# Mutating a minibinder against a CARDB domain-containing protein

A tyrosine on one strand of the target, a CARDB domain-containing protein from Eubacteriales, lies beneath the first helix of a 94-residue minibinder, with both acidic and hydrophobic binder side chains gathered around its ring.

Target sequence: MFYVTTGILDNTAVGDGRPTFTLNIRITNNGLVNDTVQIIGFYINGDTKVQYVSEIITLVPEGALNRSYYANLDAFEFQFMTIHNSMEISVWGKSANNNLNPAHRVLPSELNRIPL

Starting binder: GEILMKKEIIVKGYTLELEETDDKVSFKVIDPNDEELAKLEYPKSKDATIQRAAPSANDPAGDKAFEFILNNPEARALYQEFLNIVNAIVLANQ

Predicted starting complex, target first:
């Protein structure tokens, strides 16, 4: 079991709106066997994380996935749990105009491991 | 499958439906024009759905559904019931 997080990402409004409206989660299985990812999404309400995403997806070897999640929220965190260490996961923030927002790009090496 | 529980509410013309059967739990959002914006399903079986190489998708309808849910307290409460059932299934399958 492998458990990683973006940590809390700040998305507080700048000017007229929040910088990121949508998160695209890109996942591929670079392993040799089927692997399962649980996607767990949270937003922040006051001092508390509140879960709003729960999905489980199994990918065959070389399978690729793009999941799109609502992220027009002041702060959010995404966590990923996999059975094997062969899933490559990246997170891509997008504006309301569907333009990439580099401030909310999380590459695979930037995901922090949560001890189980 | 056999229906164990079904709840339906209408909020600002949107229909929110939570359904649990003996093999899955699902949550559906239908807009005032009877268009399905989202359908979320979670199987109770330990055999997760296998996807082959899946295409990437932009999901504007799903984004509208989540925006509606999170901004409307009654819809959010029903959605939290759905998540509670999902999390219970995950725990039971560990």

That residue is target Tyr70, and its binder neighbours are Asp63, Phe66, Glu67 and Leu70. The binder's second helix reaches target Gln51, Tyr52 and Ile56, while its fifth strand makes a backbone hydrogen bond with target Thr58.

The structures here are computed, and so is every verdict on binding; nothing is measured. Each step makes one or more mutations in the binder and compares the result with the running best.

1. What does Asn58Asp + Phe66Met do to the starting binder? Prediction: the modelled interface improves, and the pair is kept. In a binder loop, Asn58 only grazes target Ser68 and Asn98, whereas aspartate hydrogen-bonds to that serine. On the first helix, flexible methionine takes over the phenylalanine's place against target Tyr52 and Tyr70. The mutations arrive together, so neither can take the credit alone.

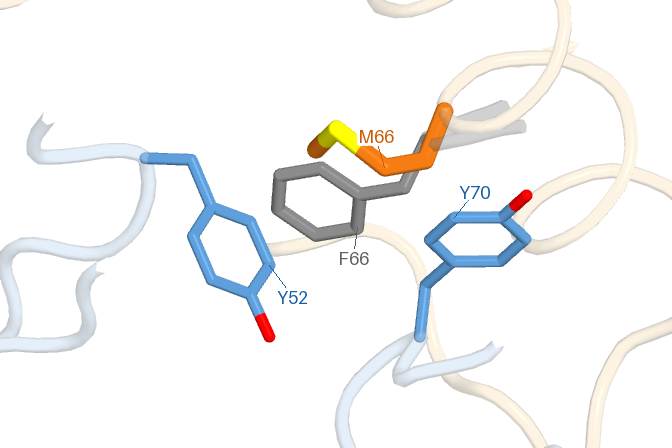
Phe66Met beside target Tyr52 and Tyr70, with the old side chain gray, the new one orange and target residues blue. These views use one predicted model apiece and draw its polar contacts as dashes; only those that persist from model to model count as bonds in the text.

2. How does Tyr42Trp, on the binder's fourth strand, fare? Prediction: it comes out ahead and joins the running best. The tyrosine merely brushes target Ser54 and Ile56, while tryptophan lies across Ser54, Glu55 and Ile56. Its broader ring probably covers this strand well enough to outweigh a lost hydrogen bond between binder Asn87 and target Ser54.

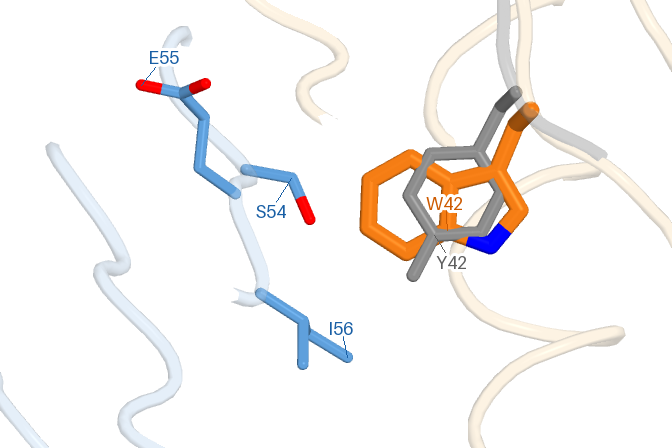
Tyr42Trp with target Ser54, Glu55 and Ile56.

3. What follows from Asp63Ile in the first helix? Prediction: the modelled interaction gets stronger, so isoleucine stays. Aspartate hardly reaches target Tyr70, but isoleucine nestles against both that ring and target Phe21. An aromatic patch plausibly suits a hydrocarbon better than a carboxylate, which prefers water. Nearby, binder Ala57 gains contact with target Thr22, and binder Asp58 loses its hydrogen bond to target Ser68.

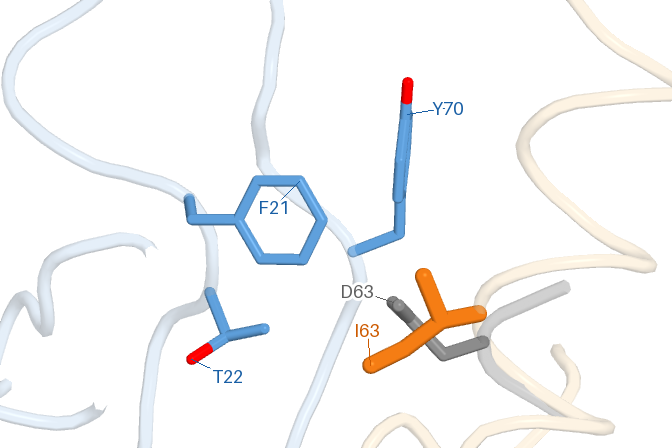
Asp63Ile with target Phe21, Thr22 and Tyr70.

4. What if Trp42Tyr restores the original ring? Prediction: the reversal is disfavored by the calculation, and tryptophan remains. Tyrosine holds on to target Ile56 but gives up Ser54 and Glu55, suggesting that coverage matters here. Elsewhere, binder Arg52 meets target Arg67, while binder Leu83 parts from target Gln51.

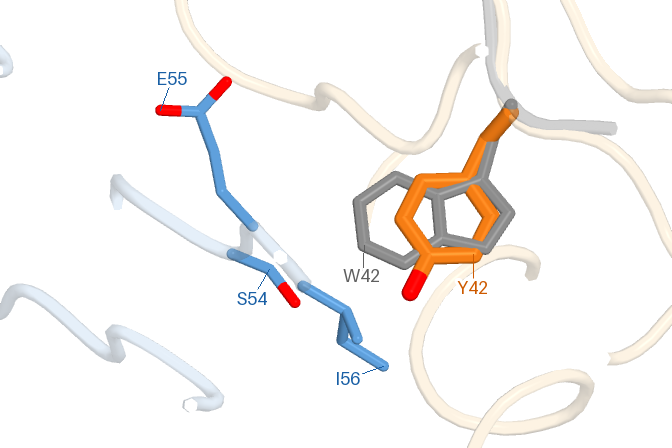
Trp42Tyr beside target Ser54, Glu55 and Ile56.

5. Where does Ala53Glu + Met66Tyr leave the design? Prediction: far behind the running best, and both are dropped. In the loop after the fifth strand, binder Ala53 sits against target Ser54, their backbones hydrogen-bonded. Glutamate loses this and only skims target Glu55, another acid. Tyrosine at binder position 66 still meets target Tyr52 and Tyr70, though contacts with target Thr22 and Leu73 disappear elsewhere. The broken backbone pairing is a likely culprit, but this step cannot separate the mutations.

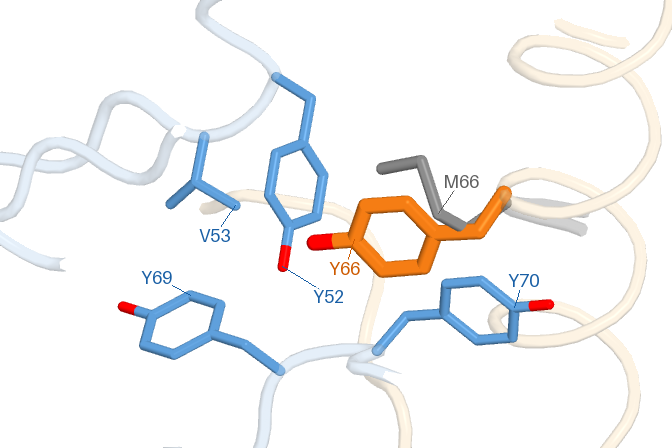
Met66Tyr among target Tyr52, Val53, Tyr69 and Tyr70.

6. Does Ile50Leu, on the fifth strand, make a difference? Prediction: binding is essentially unchanged, and isoleucine is retained. Its faint touch on target Ile56 gives way to no lasting contact, while binder Asp58 regains its hydrogen bond to target Ser68. Neither isomer seems to contribute much.

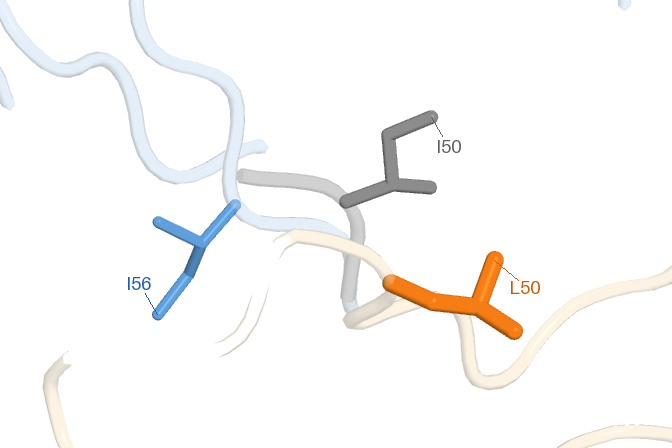
Ile50Leu near target Ile56.

7. What comes of Arg76Ile in the second helix? Prediction: a tie, which leaves the running best in place. Both side chains only graze target Tyr43, so removing the charge apparently matters little at this fringe. The hydrogen bond from binder Asp58 to target Ser68 again returns without evident benefit.

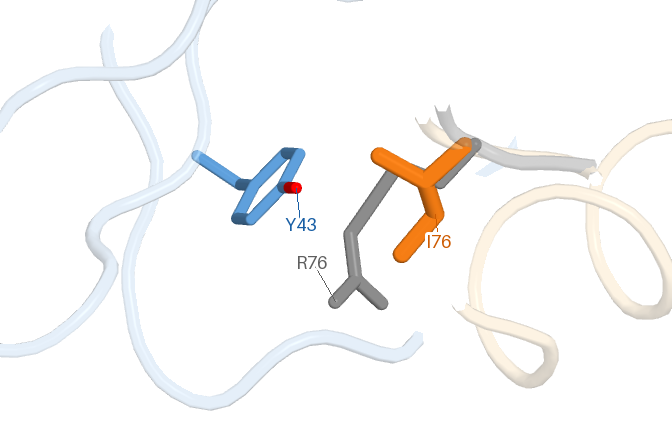
Arg76Ile near target Tyr43.

8. How does the fifth strand respond to Gln51Gly? Prediction: the mutation is favored by the calculation and carried forward. In the running best, binder Gln51 leans on target Ile56 and shares a backbone hydrogen bond with it. Glycine keeps just the bond, but other contacts appear: binder Thr49 against target Thr58, binder Val90 against target Gln38, and a hydrogen bond from binder Glu67 to target Tyr70. Removing the side chain may let the binder settle more snugly.

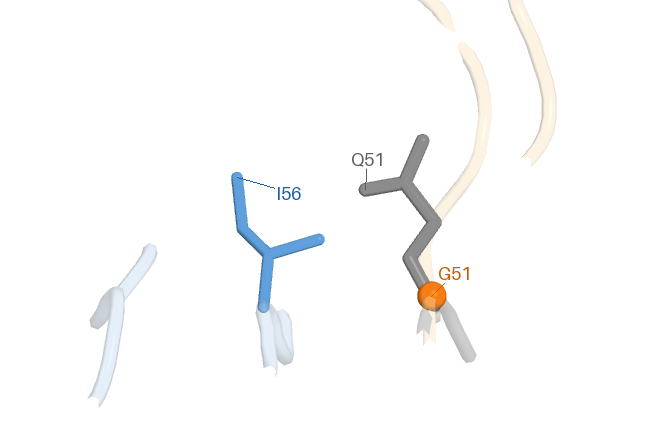
Gln51Gly beside target Ile56.

9. What about Ile50Tyr next door? Prediction: the modelled interaction holds level, and the mutation is set aside. Isoleucine lightly touches target Ile56, Ile57 and Arg67. Tyrosine rests against target Glu55 and Ile57 and hydrogen-bonds to the glutamate. The contacts do not explain why this fuller engagement brings no gain.

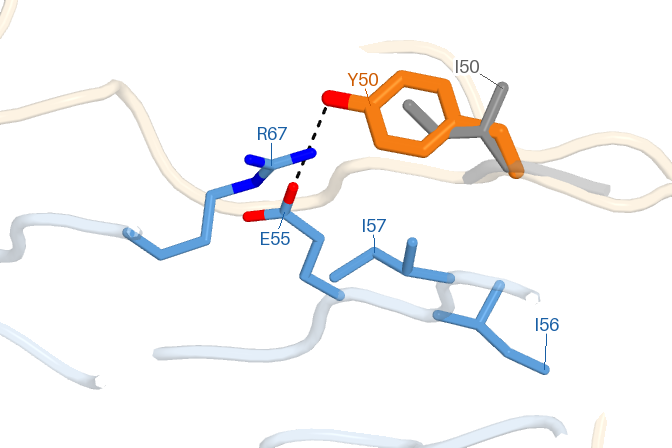
Ile50Tyr with target Glu55, Ile56, Ile57 and Arg67.

10. How does the loop mutation Asp58Pro play out? Prediction: the modelled interface deteriorates, so aspartate stays. Proline presses against target Ser68, which aspartate now only brushes, but binder Leu70 loses contact with target Leu73. Proline's constrained backbone may reshape the loop and nudge the helix that follows.

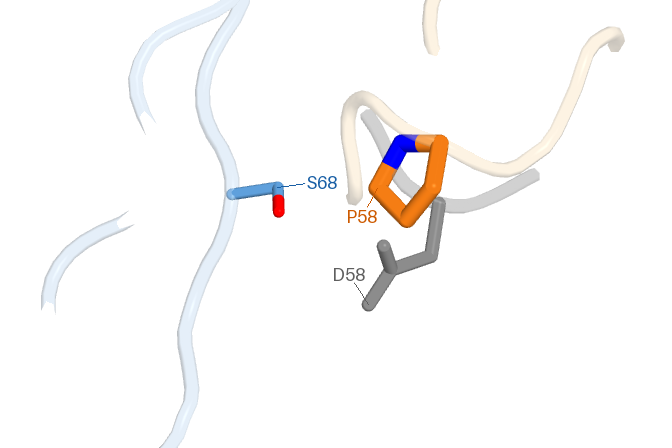
Asp58Pro beside target Ser68.

11. Does reversing a charge with Lys39Asp matter? Prediction: there is no appreciable change, and lysine is kept. Neither residue at this fourth-strand position makes sustained contact with the target, which probably explains the indifference.

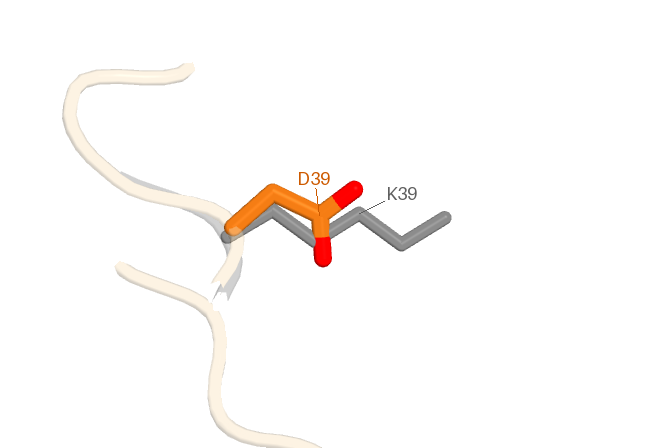
Lys39Asp, with no target residue close enough to draw.

12. What is the effect of Thr49Asn, just before the fifth strand? Prediction: the designs are about even, and threonine remains. Each residue lies against target Thr58 and forms a backbone hydrogen bond with it. Because that bond uses main-chain atoms, either small polar side chain can presumably serve.

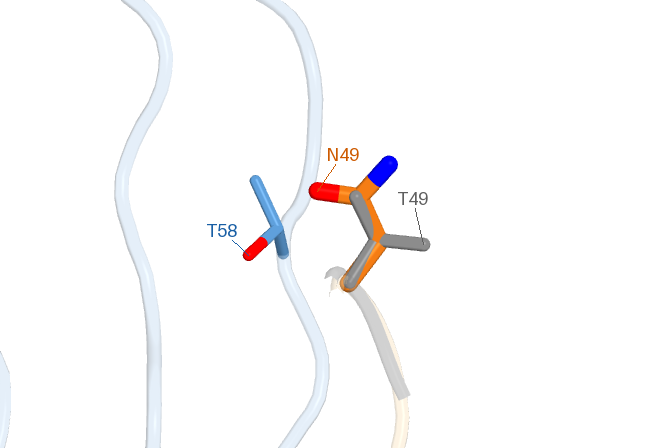
Thr49Asn beside target Thr58.

13. What happens with Ala54Tyr + Tyr79Trp? Prediction: the pair is expected to impair binding and is not adopted. At binder loop position 54, tyrosine contacts target Val53 and Tyr69, just as alanine does. On the second helix, tryptophan preserves binder Tyr79's hydrogen bond to the backbone of target Tyr52 but no longer nestles against that residue. Lost packing, extra bulk in the loop or both could be responsible.

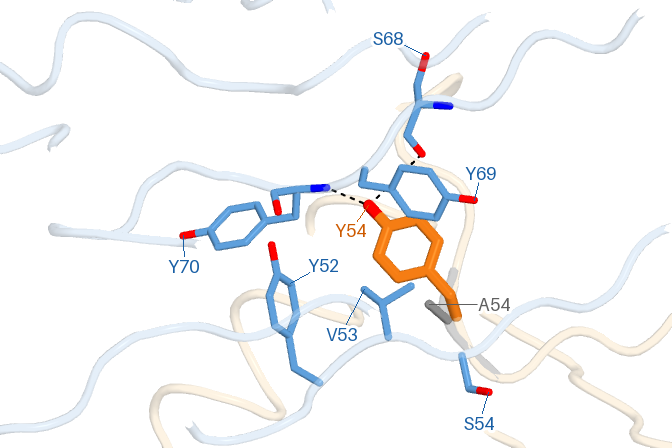
Ala54Tyr among target Tyr52, Val53, Ser54, Ser68, Tyr69 and Tyr70.

14. How does Trp42Tyr fare now that the binder carries Gly51? Prediction: the modelled interaction again gets weaker, and tryptophan stays. This time tyrosine reaches target Glu55 as well as Ile56, and binder Arg52 gains contact with target Arg67. The smaller ring still misses target Ser54, supporting the idea that tryptophan's span is what counts.

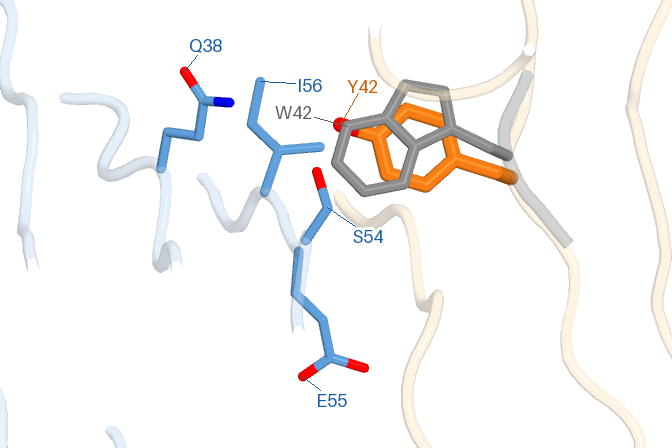
Trp42Tyr with target Gln38, Ser54, Glu55 and Ile56.

15. What does Arg52Lys change on the fifth strand? Prediction: very little in computed binding, so arginine is retained. It forms a salt bridge with target Glu55 but also sits near the positive charge of target Arg67. Lysine has neither interaction and only skims target Ser54 and Glu55. Losing an attraction and a repulsion together may roughly cancel.

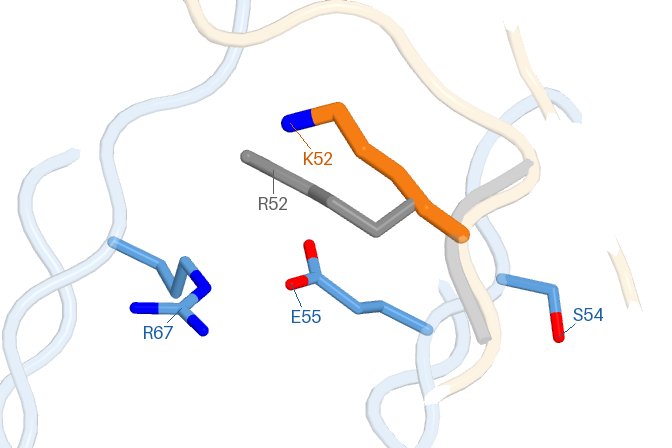
Arg52Lys with target Ser54, Glu55 and Arg67.

16. Does Asn33Asp + Ala61Lys shift the balance? Prediction: the calculation has no clear preference, and neither mutation is taken up. These binder positions, in a loop and the first helix respectively, have no stable target partner before or after, so the new charges probably have little to act on.

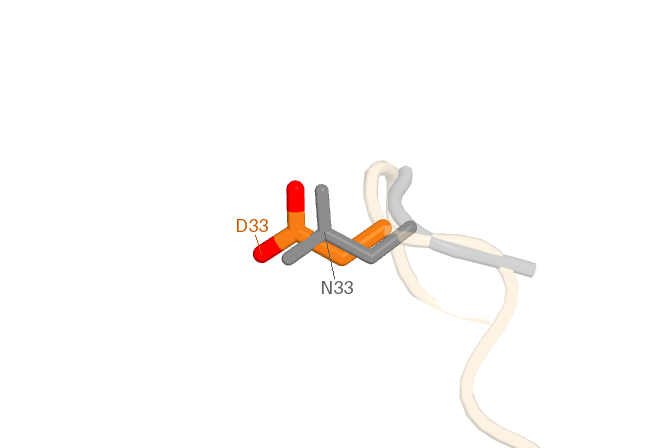
Asn33Asp, with no target residue near enough to show.

17. How does Ala53Lys compare with the running best? Prediction: the modelled interface deteriorates sharply, and alanine is kept. Lysine lies against target Glu55 but brings its charge close to target Arg67, and the backbone hydrogen bond to target Ser54 disappears. Binder Thr49 also loses its backbone bond and packing with target Thr58. Since glutamate here accompanies a similar fall in step 5, disrupted strand pairing by a long side chain is a likelier explanation than the sign of the charge.

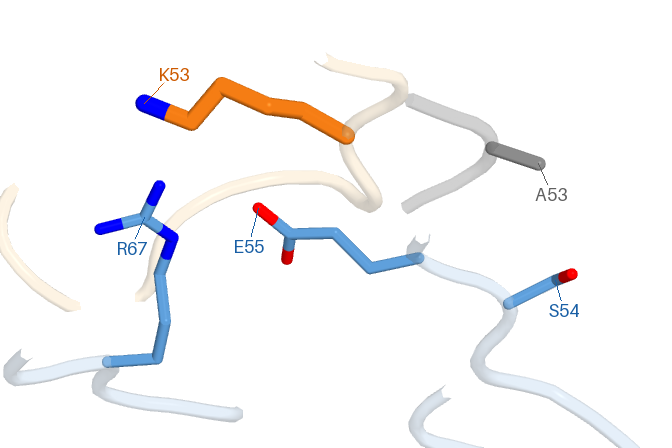
Ala53Lys with target Ser54, Glu55 and Arg67, the old binder laid onto the new pose.

18. What does Arg76Met bring to the second helix? Prediction: binding stays much the same, and the running best stands. Methionine sits more fully against target Tyr43 than arginine does, and binder Gln80 gains a hydrogen bond to the backbone of target Gln51. Binder Leu70, however, loses contact with target Tyr52, perhaps offsetting those additions.

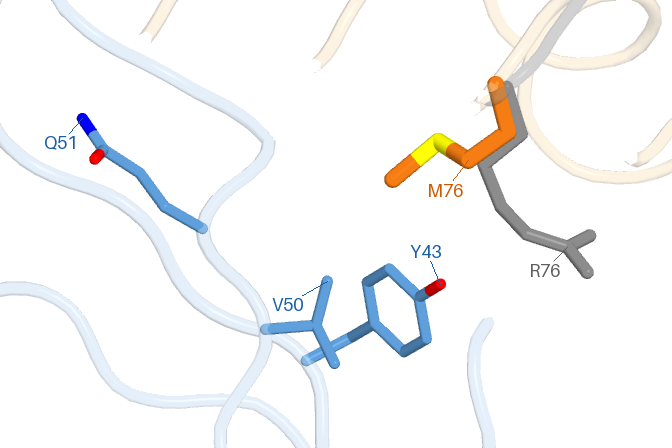
Arg76Met with target Tyr43, Val50 and Gln51.

The overall best is the design from step 8, carrying Tyr42Trp + Gln51Gly + Asn58Asp + Asp63Ile + Phe66Met. It comes out far ahead of the start in the prediction, and its interface is modelled with confidence.

Final binder: GEILMKKEIIVKGYTLELEETDDKVSFKVIDPNDEELAKLEWPKSKDATIGRAAPSADDPAGIKAMEFILNNPEARALYQEFLNIVNAIVLANQ

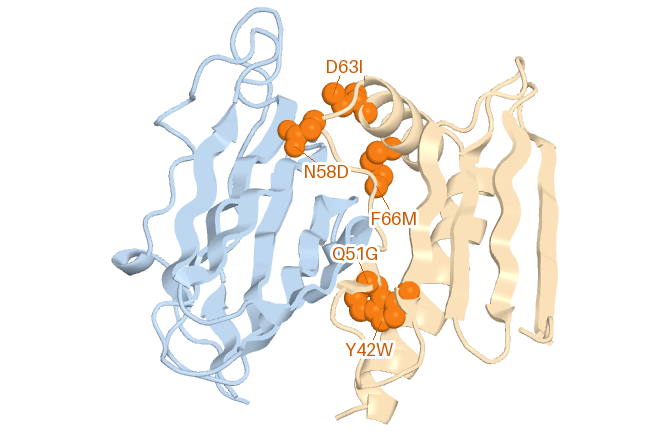
The whole final complex, with the target pale blue, the binder pale orange and side chains that differ from the start as orange spheres.

What does this target want from a binder? The predictions favor backbone pairing along its strand, with binder Thr49, Gly51 and Ala53 bonded to target Thr58, Ile56 and Ser54 respectively. Small residues suit binder positions 51 and 53, position 49 accepts threonine or asparagine, and a broad tryptophan at 42 covers the same stretch of target.

They also favor hydrophobic cover for the target's aromatic residues, most clearly binder Ile63 against target Phe21 and Tyr70. Binder Met66 and Leu70 continue that surface over target Tyr52 and Tyr70, while binder Tyr79 and Asn87 add hydrogen bonds, although no step isolates their contributions.

The calculation argues most strongly against long, charged side chains at binder position 53. It also disfavors tyrosine at 42, proline at 58, aspartate at 63 and enlarging 54 and 79 together. Extra contact at binder positions 50 and 76 brings no predicted gain, so preserving the backbone pairing appears to matter more than filling out the edges.